# Substitutions in a minibinder against a Serratia nuclear transport factor 2 family protein

The starting design was a 75-residue minibinder that rested its first and third helices against a nuclear transport factor 2 family protein from Serratia. The target sequence may represent a single domain of that protein.

Target: MVLNDNSYHQGKSDTAWETAFEAQSEEAFSVCLAENVVLEAAAITKPIQGRKNVEITMATASKLYSSLAFTSRDMLKNKIVLQWRAVIKNQINLAGVTILTTRDDGLIEKIGIYHSPLNALLEFSKEMGYRTKDALGENYFHRD

Starting design: MSILERRLEVLQRMAAEETDPQTRPVILGGIGKVQEAIELVASGRLSPEEIREIRRETARAAVLVILDARRRAQQ

Computed backbone of the complex, before any changes:
């Protein structure tokens, strides 16, 4: 079996998660997630549980960034640690760390997302709450 | 359900709902590639490391198909 180009032979890292941010779609995130995935994050007041809720949240977040750049990807056993920088509303700089915990079959079962600095985090969280409340059935995010 | 089987399920659902004649073949092509990967893994001829690599690369390829399909729908 040959998948394409040189990726197989060079041992390149899996970038499906990062590419899903480019796709900005529930389907792109959904293909990465275990059915019982749990999302924990600095931006949320309680965990978001389940593949459907998490894919909605991630797709919404991906559309909120004016720009997003992943700056590192490190692997430790069943964890992938991503560092990134972003801009929201074309002018607010944001940065963070995402920790993906994977099952043996490669599906993500836990996501941790930790933003900085505080003012940008609060603005991001407030906007996420407005955008996701109806789809998630309640507000998981910051309110003023 | 494994990552390959999950990706097949999602792509199959997308294909069933897709009506655009330029987009649907892209999704069907992705389905074919995932099916080939599943068969190769099931053949029993690959080492555990080769299986992990195929799962990883097929995962990335599936997300690229979804990205391509979404971009075409926006045109």
């Amino acid at each position: 079996m040959v998948l394409n180009d040189n990726s197989y032979h060079q041992g390149k890292s899996d970038t499906a998660w990062e590419t899903a941010f480019e796709a900005q779609s529930e389907e792109a995130f959904s293909v990465c997630l275990a059915e019982n995935v749990v999302l924990e994050a600095a931006a949320i007041t309680k965990p978001i549980q389940g593949r459907k809720n998490v894919e909605i949240t991630m797709a919404t977040a991906s559309k909120l960034y004016s720009s997003l750049a992943f700056t590192s990807r490190d692997m430790l056993k069943n964890k992938i640690v991503l560092q990134w920088r972003a801009v929201i509303k074309n002018q607010i700089n944001l940065a963070g760390v995402t920790i993906l915990t994977t099952r043996d079959d490669g599906l993500i079962e836990k996501i941790g997302i930790y933003h900085s600095p505080l003012n940008a985090l609060l603005e991001f969280s407030k906007e996420m709450g407005y955008r996701t409340k109806d789809a998630l059935g309640e507000n998981y995010f910051h309110r003023d | 359900m494994s990552i390959l089987e999950r990706r097949l399920e999602v792509l199959q659902r997308m294909a069933a709902e897709e009506t655009d004649p330029q987009t649907r073949p892209v999704i069907l092509g992705g389905i074919g590639k995932v099916q080939e990967a599943i068969e190769l893994v099931a053949s029993g001829r690959l080492s555990p490391e080769e299986i992990r690599e195929i799962r990883r690369e097929t995962a990335r390829a599936a997300v690229l198909v979804i990205l391509d399909a979404r971009r075409r729908a926006q045109q």

On binder helix 1, Ile3 lay against target Gly106 and Leu107, Arg6 and Arg7 reached target Ser30 and Val31, and Val10 and Met14 covered target Glu27. On helix 3, Val63, Ile66, Leu67 and Arg70 followed the target surface from Ala16 to Val31, and Arg71 formed a salt bridge with target Glu22.

All structures were computed, and every verdict on binding was a prediction drawn from a modeled interface, with nothing measured. Each mutant was built from and compared with the best design so far, called the template.

## Mutant 1: valine in place of Ile3, lysine in place of Arg55

Ile3, on helix 1, had packed against target Gly106 and Leu107, while Arg55, on helix 3, had only grazed target Asp104 and Asp105. The mutant was predicted to bind better and became the template.

Val3 kept the same partners, and Lys55 had no lasting contact. Binder Ser2 gained a hydrogen bond to target Asp105 and binder Ala59 met target Asp14, although Ile66 lost target Val31. The smaller valine may have let the helix tip settle closer, but neither substitution was tested alone.

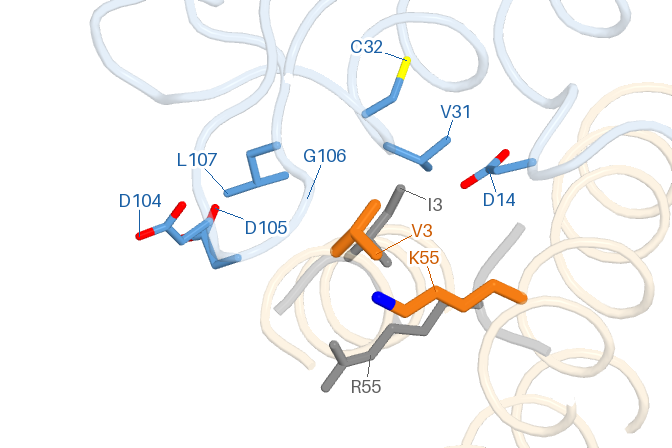
Valine in place of Ile3 and lysine in place of Arg55 near target Asp104 to Leu107, with old side chains gray, new ones orange and target residues blue. In every panel, a dashed line is a polar contact in that particular model; the text goes by what most predictions agree on, which may be fewer bonds.

## Mutant 2: valine in place of Leu64

Leu64, on helix 3, had leaned on target Thr19. With valine there, the design was predicted to bind worse, and the template stayed.

Val64 hardly reached Thr19, and binder Arg56 lost its contact with target Ser13. Valine branches close to the backbone, which may have sat awkwardly in this helix. The contacts alone gave no firm explanation.

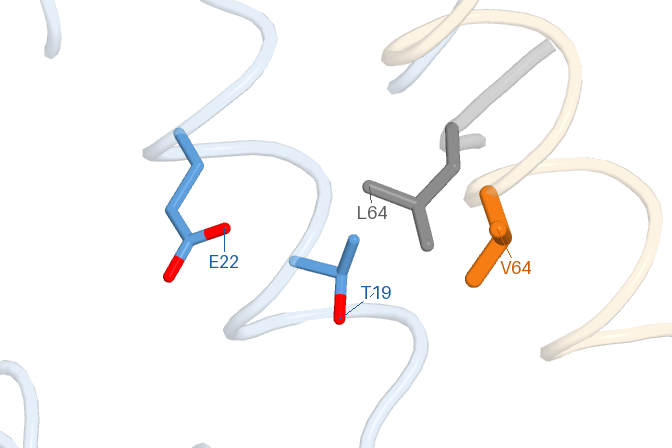
Valine in place of Leu64, beside target Thr19 and Glu22.

## Mutant 3: asparagine in place of Arg60, phenylalanine in place of Leu67

On helix 3, Arg60 had touched target His9 and Thr19, and Leu67 had lain against target Glu22 and Ala23. This pair was predicted to bind far worse and was dropped.

No reliable binding position emerged, so there were no new contacts to read. Asparagine may have been too short to reach the target, or phenylalanine too bulky for the leucine's site.

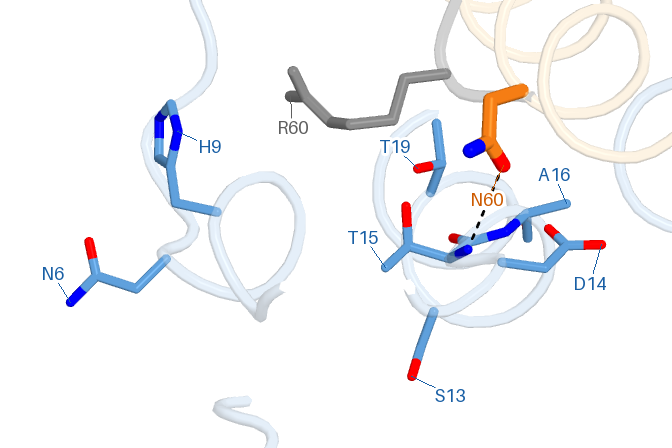
Asparagine in place of Arg60, with target His9, Ser13, Ala16 and Thr19.

## Mutant 4: tyrosine in place of Met1, valine in place of Ile66

Met1, at the start of the chain, had no persistent target contact in the template. Ile66, on helix 3, had covered target Glu27 and Ala28. The mutant was predicted to bind far worse, and neither substitution was kept.

Its placement on the target was uncertain. Trimming a nonpolar side chain in the middle of the interface seemed the likelier cause, though the tyrosine could not be excluded.

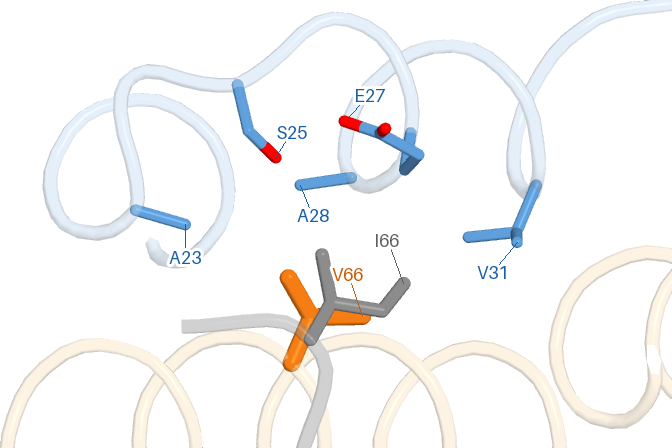
Valine in place of Ile66, near target Glu27, Ala28 and Val31.

## Mutant 5: alanine in place of Arg6, glutamate in place of Arg71

Arg6, on helix 1, had hydrogen-bonded to target Ser30 and packed against target Val31, Arg51 and Leu107, sharing a positive charge with the nearby Arg51. Arg71, on helix 3, had only brushed target Glu22 in this template. Together the substitutions were predicted to make binding far worse, so the template stood.

The binder found no dependable pose. Alanine presumably left much of the arginine's site empty, and Glu71 may have been repelled by target Glu22.

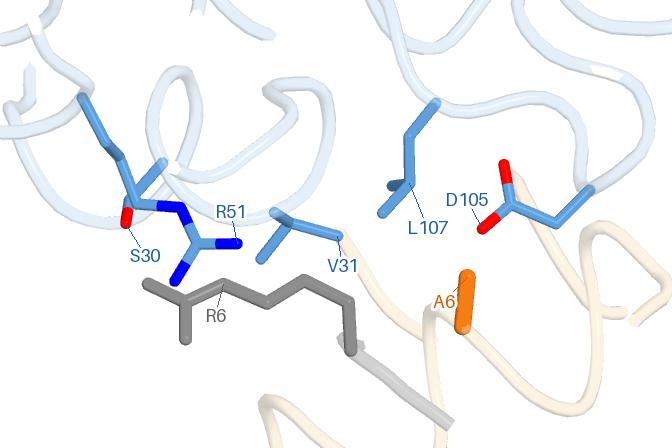
Alanine in place of Arg6, among target Ser30, Val31, Arg51 and Leu107.

## Mutant 6: phenylalanine in place of Arg6

Here Arg6 alone was replaced, with its hydrogen bonds to target Ser30 and its position close to target Arg51. The result was predicted to bind better and took over as the template.

Phe6 packed against Arg51, and the binder shifted. Binder Arg7 gained a hydrogen bond to the backbone of target Val31, while Arg52 and Lys55 settled against target Asp104 and Asp105, respectively. Binder Ser2 lost target Asp105, and Arg56 lost target Ser13. An aromatic ring can lie favorably against an arginine, so replacing charge repulsion with such packing probably outweighed the lost hydrogen bonds.

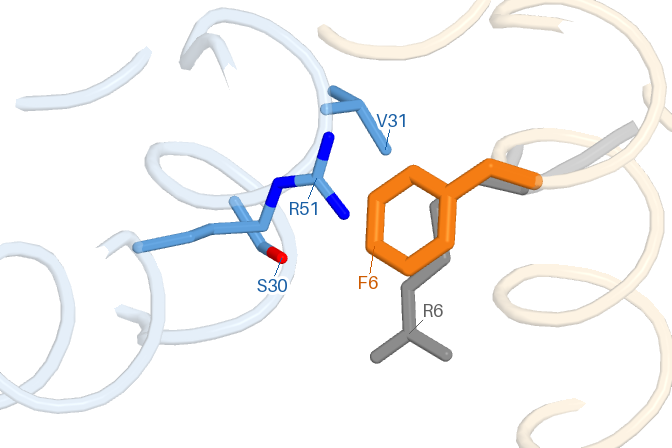
Phenylalanine in place of Arg6 near target Ser30, Val31 and Arg51, with the old binder overlaid on the new pose.

## Mutant 7: leucine in place of Arg52, histidine in place of Arg56

Both helix 3 arginines had engaged target Asp104, Arg52 by packing and Arg56 through a hydrogen bond to its backbone. The mutant was predicted to bind far worse and was set aside.

Leu52 only skimmed target Asp104 and Gly106, and His56 hydrogen-bonded to target Asp14 instead. The acidic loop around Asp104 probably suited long, positive side chains better, although the two losses could not be separated.

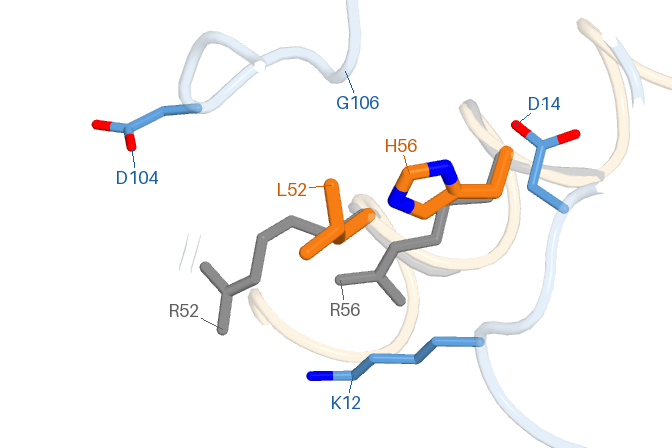
Leucine in place of Arg52 and histidine in place of Arg56 near target Asp14, Asp104 and Gly106, with the old binder overlaid on the new pose.

## Mutant 8: leucine in place of Phe6, lysine in place of Arg52

Phe6 had rested on target Arg51, and Arg52 on target Asp104. Changing both gave a design predicted to bind far worse, which was not kept.

Leu6 touched target Arg51 and Leu107, but Lys52 made no steady contact. Leucine lacks an aromatic face, and lysine keeps the charge without arginine's broad, flat tip. Either difference could have mattered.

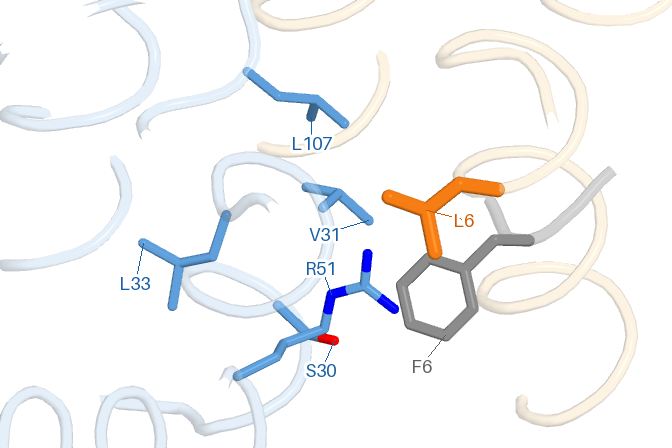
Leucine in place of Phe6, near target Ser30, Arg51 and Leu107.

## Mutant 9: serine in place of Leu64, glutamate in place of Asp68

By now Leu64 had only slight contact with target Thr19, and Asp68, one turn along helix 3, had no regular target partner. The mutant was predicted to bind better, and both substitutions entered the template.

Ser64 likewise just grazed Thr19, and Glu68 stayed clear of the target, so the contacts did not explain the gain. Glutamate generally suits a helix better than aspartate, which may have helped indirectly.

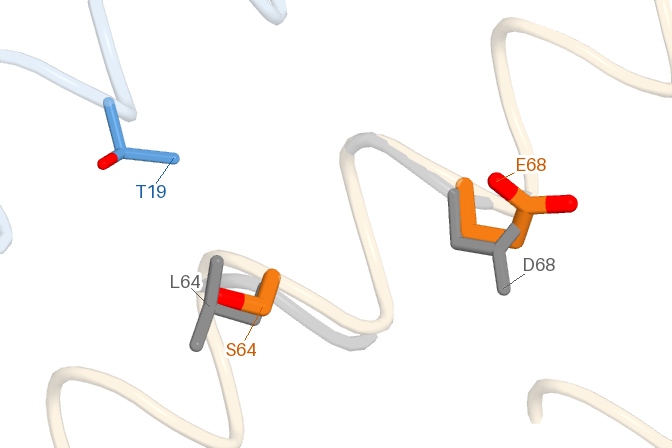
Serine in place of Leu64 and glutamate in place of Asp68, with target Thr19.

## Mutant 10: tyrosine in place of Phe6, isoleucine in place of Arg70

Phe6 had packed against target Arg51. Arg70, on helix 3, had touched target Ala23 and Ser25 and hydrogen-bonded to the Ala23 backbone. The new design was predicted to bind far worse, leaving the template unchanged.

Tyr6 held on to Arg51 and added a hydrogen bond to target Ser30, whereas Ile70 retained only its packing on Ala23. The loss of arginine's reach and hydrogen bond was the more visible explanation, but the tyrosine may have contributed.

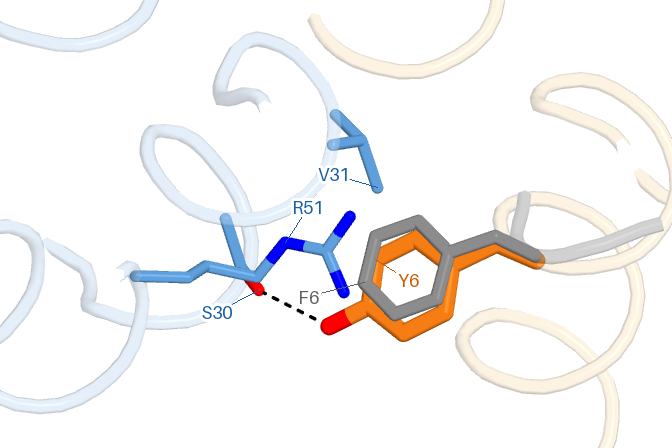
Tyrosine in place of Phe6, near target Ser30, Val31 and Arg51.

## Mutant 11: phenylalanine in place of Arg7, valine in place of Leu67

Arg7, on helix 1, had lain on target Val31 and hydrogen-bonded to its backbone. Leu67 had packed against target Thr19, Glu22 and Ala23. The mutant was predicted to bind far worse and went no further.

It could not be placed with confidence. A phenylalanine side chain cannot make that hydrogen bond, and valine is shorter than leucine, so both helices may have lost their hold.

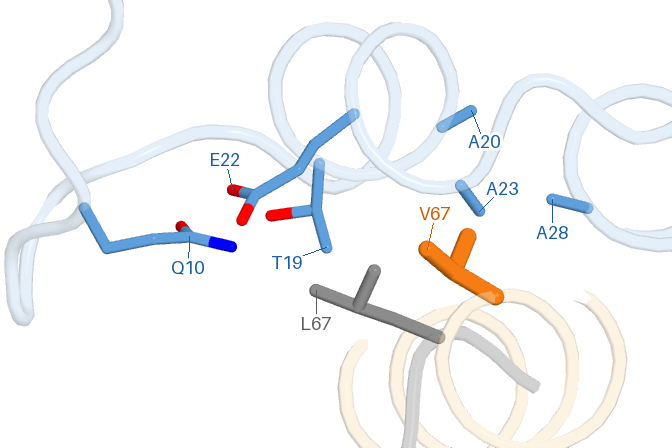
Valine in place of Leu67 near target Thr19, Glu22 and Ala23, with the mutant overlaid on the template's pose.

## Mutant 12: leucine in place of Arg7

Arg7, the partner of target Val31, was next replaced by itself. The design was predicted to bind far worse, and arginine was retained.

Again no trustworthy pose appeared, and this time a single substitution was responsible. Leucine, like phenylalanine, offered nonpolar surface without a charge or a side-chain hydrogen bond donor. This suggested that the position needed arginine's polar end.

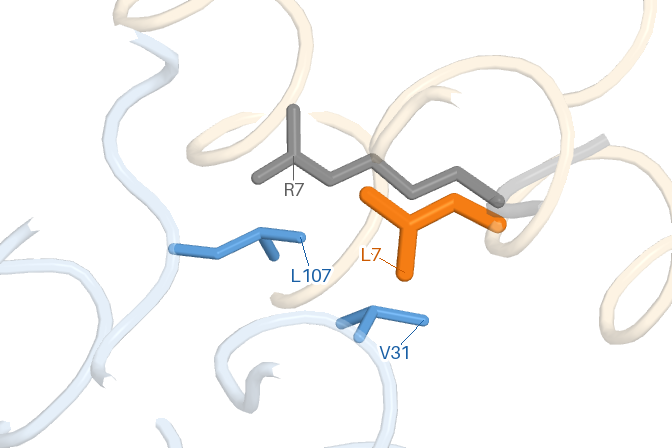
Leucine in place of Arg7 near target Val31 and Leu107, with the mutant overlaid on the template's pose.

## Mutant 13: tyrosine in place of Arg60, alanine in place of Val65

On helix 3, Arg60 had lightly touched target Ser13, Asp14 and Ala16, and Val65 had no sustained target contact. This combination was predicted to bind better and became the template.

Tyr60 packed against target Lys12, Ser13 and Ala16, while Ala65 remained off the interface. Binder Val63 gained target Ala28, and binder Arg70 came near the similarly charged target Lys63. The ring probably covered the Lys12 loop more fully than arginine had, although alanine's preference for helices may also have helped.

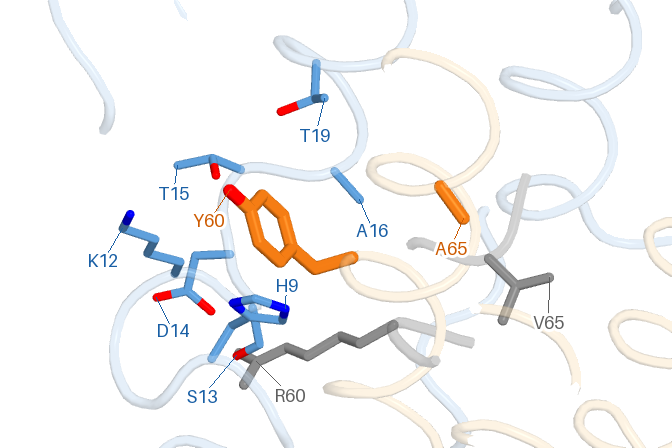
Tyrosine in place of Arg60 and alanine in place of Val65, with target Lys12, Ser13 and Ala16.

## Mutant 14: histidine in place of Lys33, isoleucine in place of Leu67

Lys33, on helix 2, had no stable contact with the target, while Leu67 had sat against target Thr19, Glu22 and Ala23. The mutant was predicted to bind far worse and was discarded.

Its pose was unresolved. Isoleucine matches leucine in size but branches nearer the backbone, so it may have fitted poorly. An indirect effect of His33 was also possible.

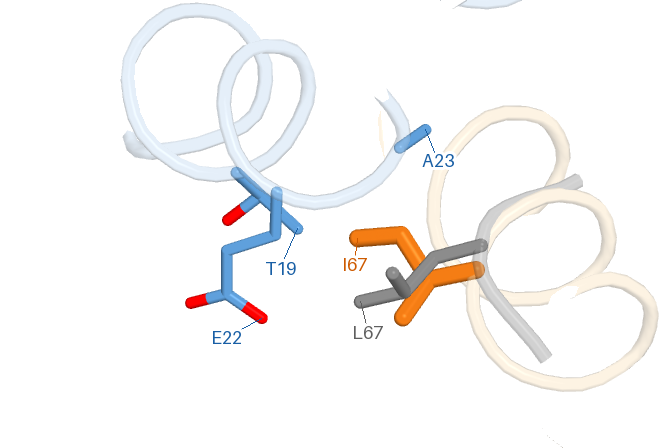
Isoleucine in place of Leu67, beside target Thr19, Glu22 and Ala23.

## Mutant 15: leucine in place of Phe6, glutamate in place of Lys33

In this template Phe6 had packed against target Ser30 and Arg51, and Lys33 had lain outside the interface. With both replaced, the binder was predicted to bind far worse, so neither change was carried forward.

No convincing arrangement with the target was found. Losing the ring and reversing the charge on helix 2 were both possible causes.

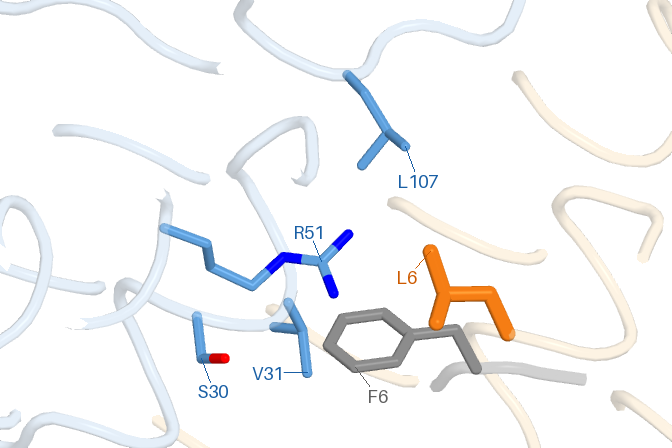
Leucine in place of Phe6 near target Ser30 and Arg51, with the mutant overlaid on the template's pose.

## Mutant 16: proline in place of Leu67, glutamate in place of Arg71

Leu67 had covered target Thr19, Glu22 and Ala23, and Arg71 had formed a salt bridge with that same glutamate. The pair was predicted to bind far worse, and the template remained.

The complex had no reliable geometry. Proline interrupts a helix's backbone hydrogen bonds and probably distorted helix 3, while Glu71 would have turned attraction to Glu22 into repulsion.

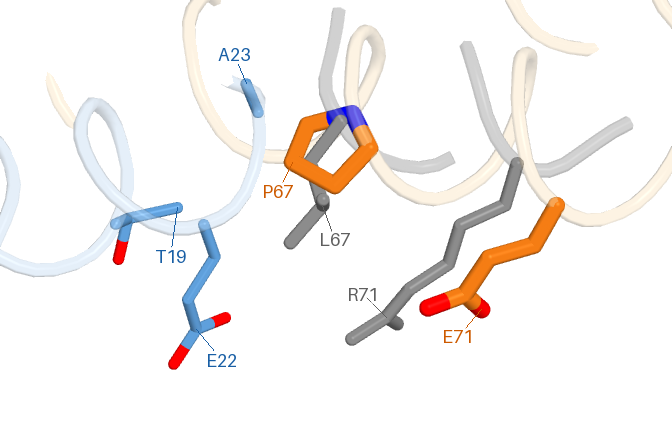
Proline in place of Leu67 and glutamate in place of Arg71, near target Thr19, Glu22 and Ala23.

## Mutant 17: arginine in place of Phe6 and of Tyr60

These substitutions restored both starting residues. Phe6 had touched target Ser30 and Arg51, and Tyr60 had touched target Lys12, Ser13 and Ala16. The mutant was predicted to bind far worse, and both rings were kept.

Arg6 hydrogen-bonded to Ser30 but again sat beside the positive Arg51, and Arg60 hydrogen-bonded to the backbone of Lys12 and Ser13. The binder shifted, bringing Arg56 against target Asp14. Binder Arg7 lost its hydrogen bond to target Val31, and Arg52 and Lys55 left target Asp104 and Asp105. This undid the contacts gained with Phe6, suggesting that the ring had helped set the pose.

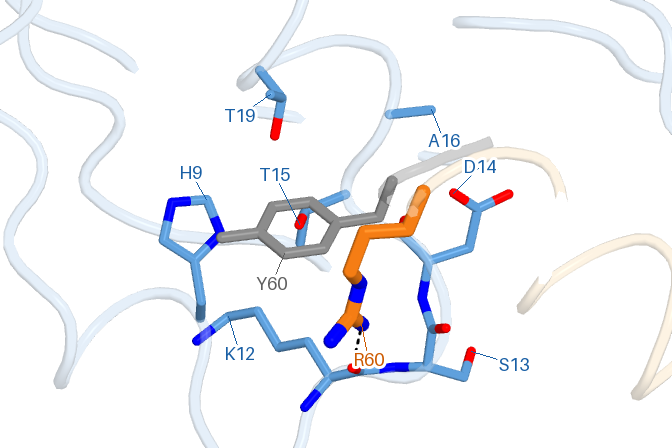
Arginine in place of Tyr60, near target Lys12, Ser13 and Ala16.

## Mutant 18: glutamate in place of Lys33

Lys33, which had no regular target partner, was the only residue changed. The mutant was predicted to bind far worse and was not adopted.

No confident placement was obtained, and the contacts did not explain why. The charge reversal may have disturbed the binder's fold or its attraction to a largely acidic site. Since this substitution was enough by itself, the result for mutant 15 could not be assigned to Leu6.

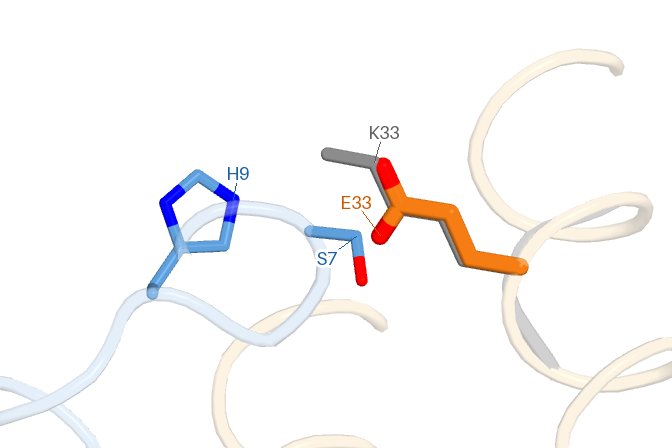
Glutamate in place of Lys33 with target Ser7 and His9, and the mutant overlaid on the template's pose.

## The final design

The best design overall was mutant 13, which carried Val3, Phe6, Lys55, Tyr60, Ser64, Ala65 and Glu68. It was predicted to bind far better than the starting design, and its modeled interface was confident.

Final design: MSVLEFRLEVLQRMAAEETDPQTRPVILGGIGKVQEAIELVASGRLSPEEIREIKRETAYAAVSAILEARRRAQQ

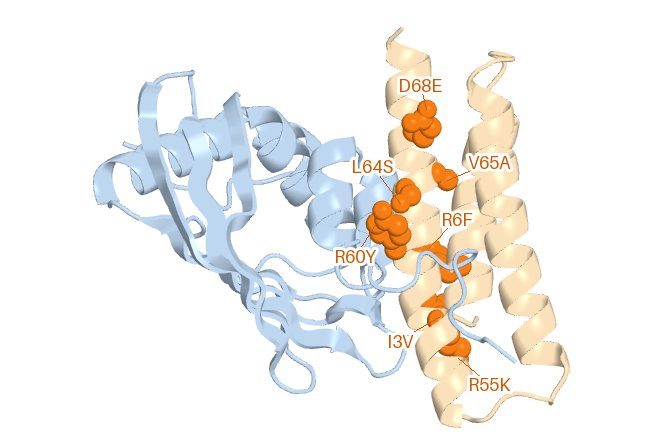
The whole final complex, with the target pale blue, the binder pale orange and side chains that differ from the start as orange spheres.

## What this target wanted from a binder

On helix 1, the predictions favored phenylalanine at position 6 against target Arg51 and arginine at position 7 to hydrogen-bond with the backbone of target Val31. These two preferences had the clearest support, from single substitutions. Nonpolar Val3, Val10 and Met14 completed this face against target Leu107, Val31 and Glu27.

On helix 3, the favored design placed long, positive side chains at 52, 55 and 56 beside target Asp104 and Asp105, and tyrosine at 60 against the Lys12 loop. Nonpolar Val63, Ile66 and Leu67 formed the center of this face. Arg70 reached the backbone of target Ala23, and Arg71 paired with target Glu22. Evidence for these positions came from paired substitutions or contacts alone. Every mutant that replaced Leu67, for example, was predicted to bind far worse, but each carried a second change.

The predictions argued against a positive charge beside target Arg51, a nonpolar residue at 7 and valine at 64, and less directly against an acid facing target Glu22 or a proline in helix 3. They also disfavored glutamate at 33, showing that a position without steady target contact was not necessarily free to change.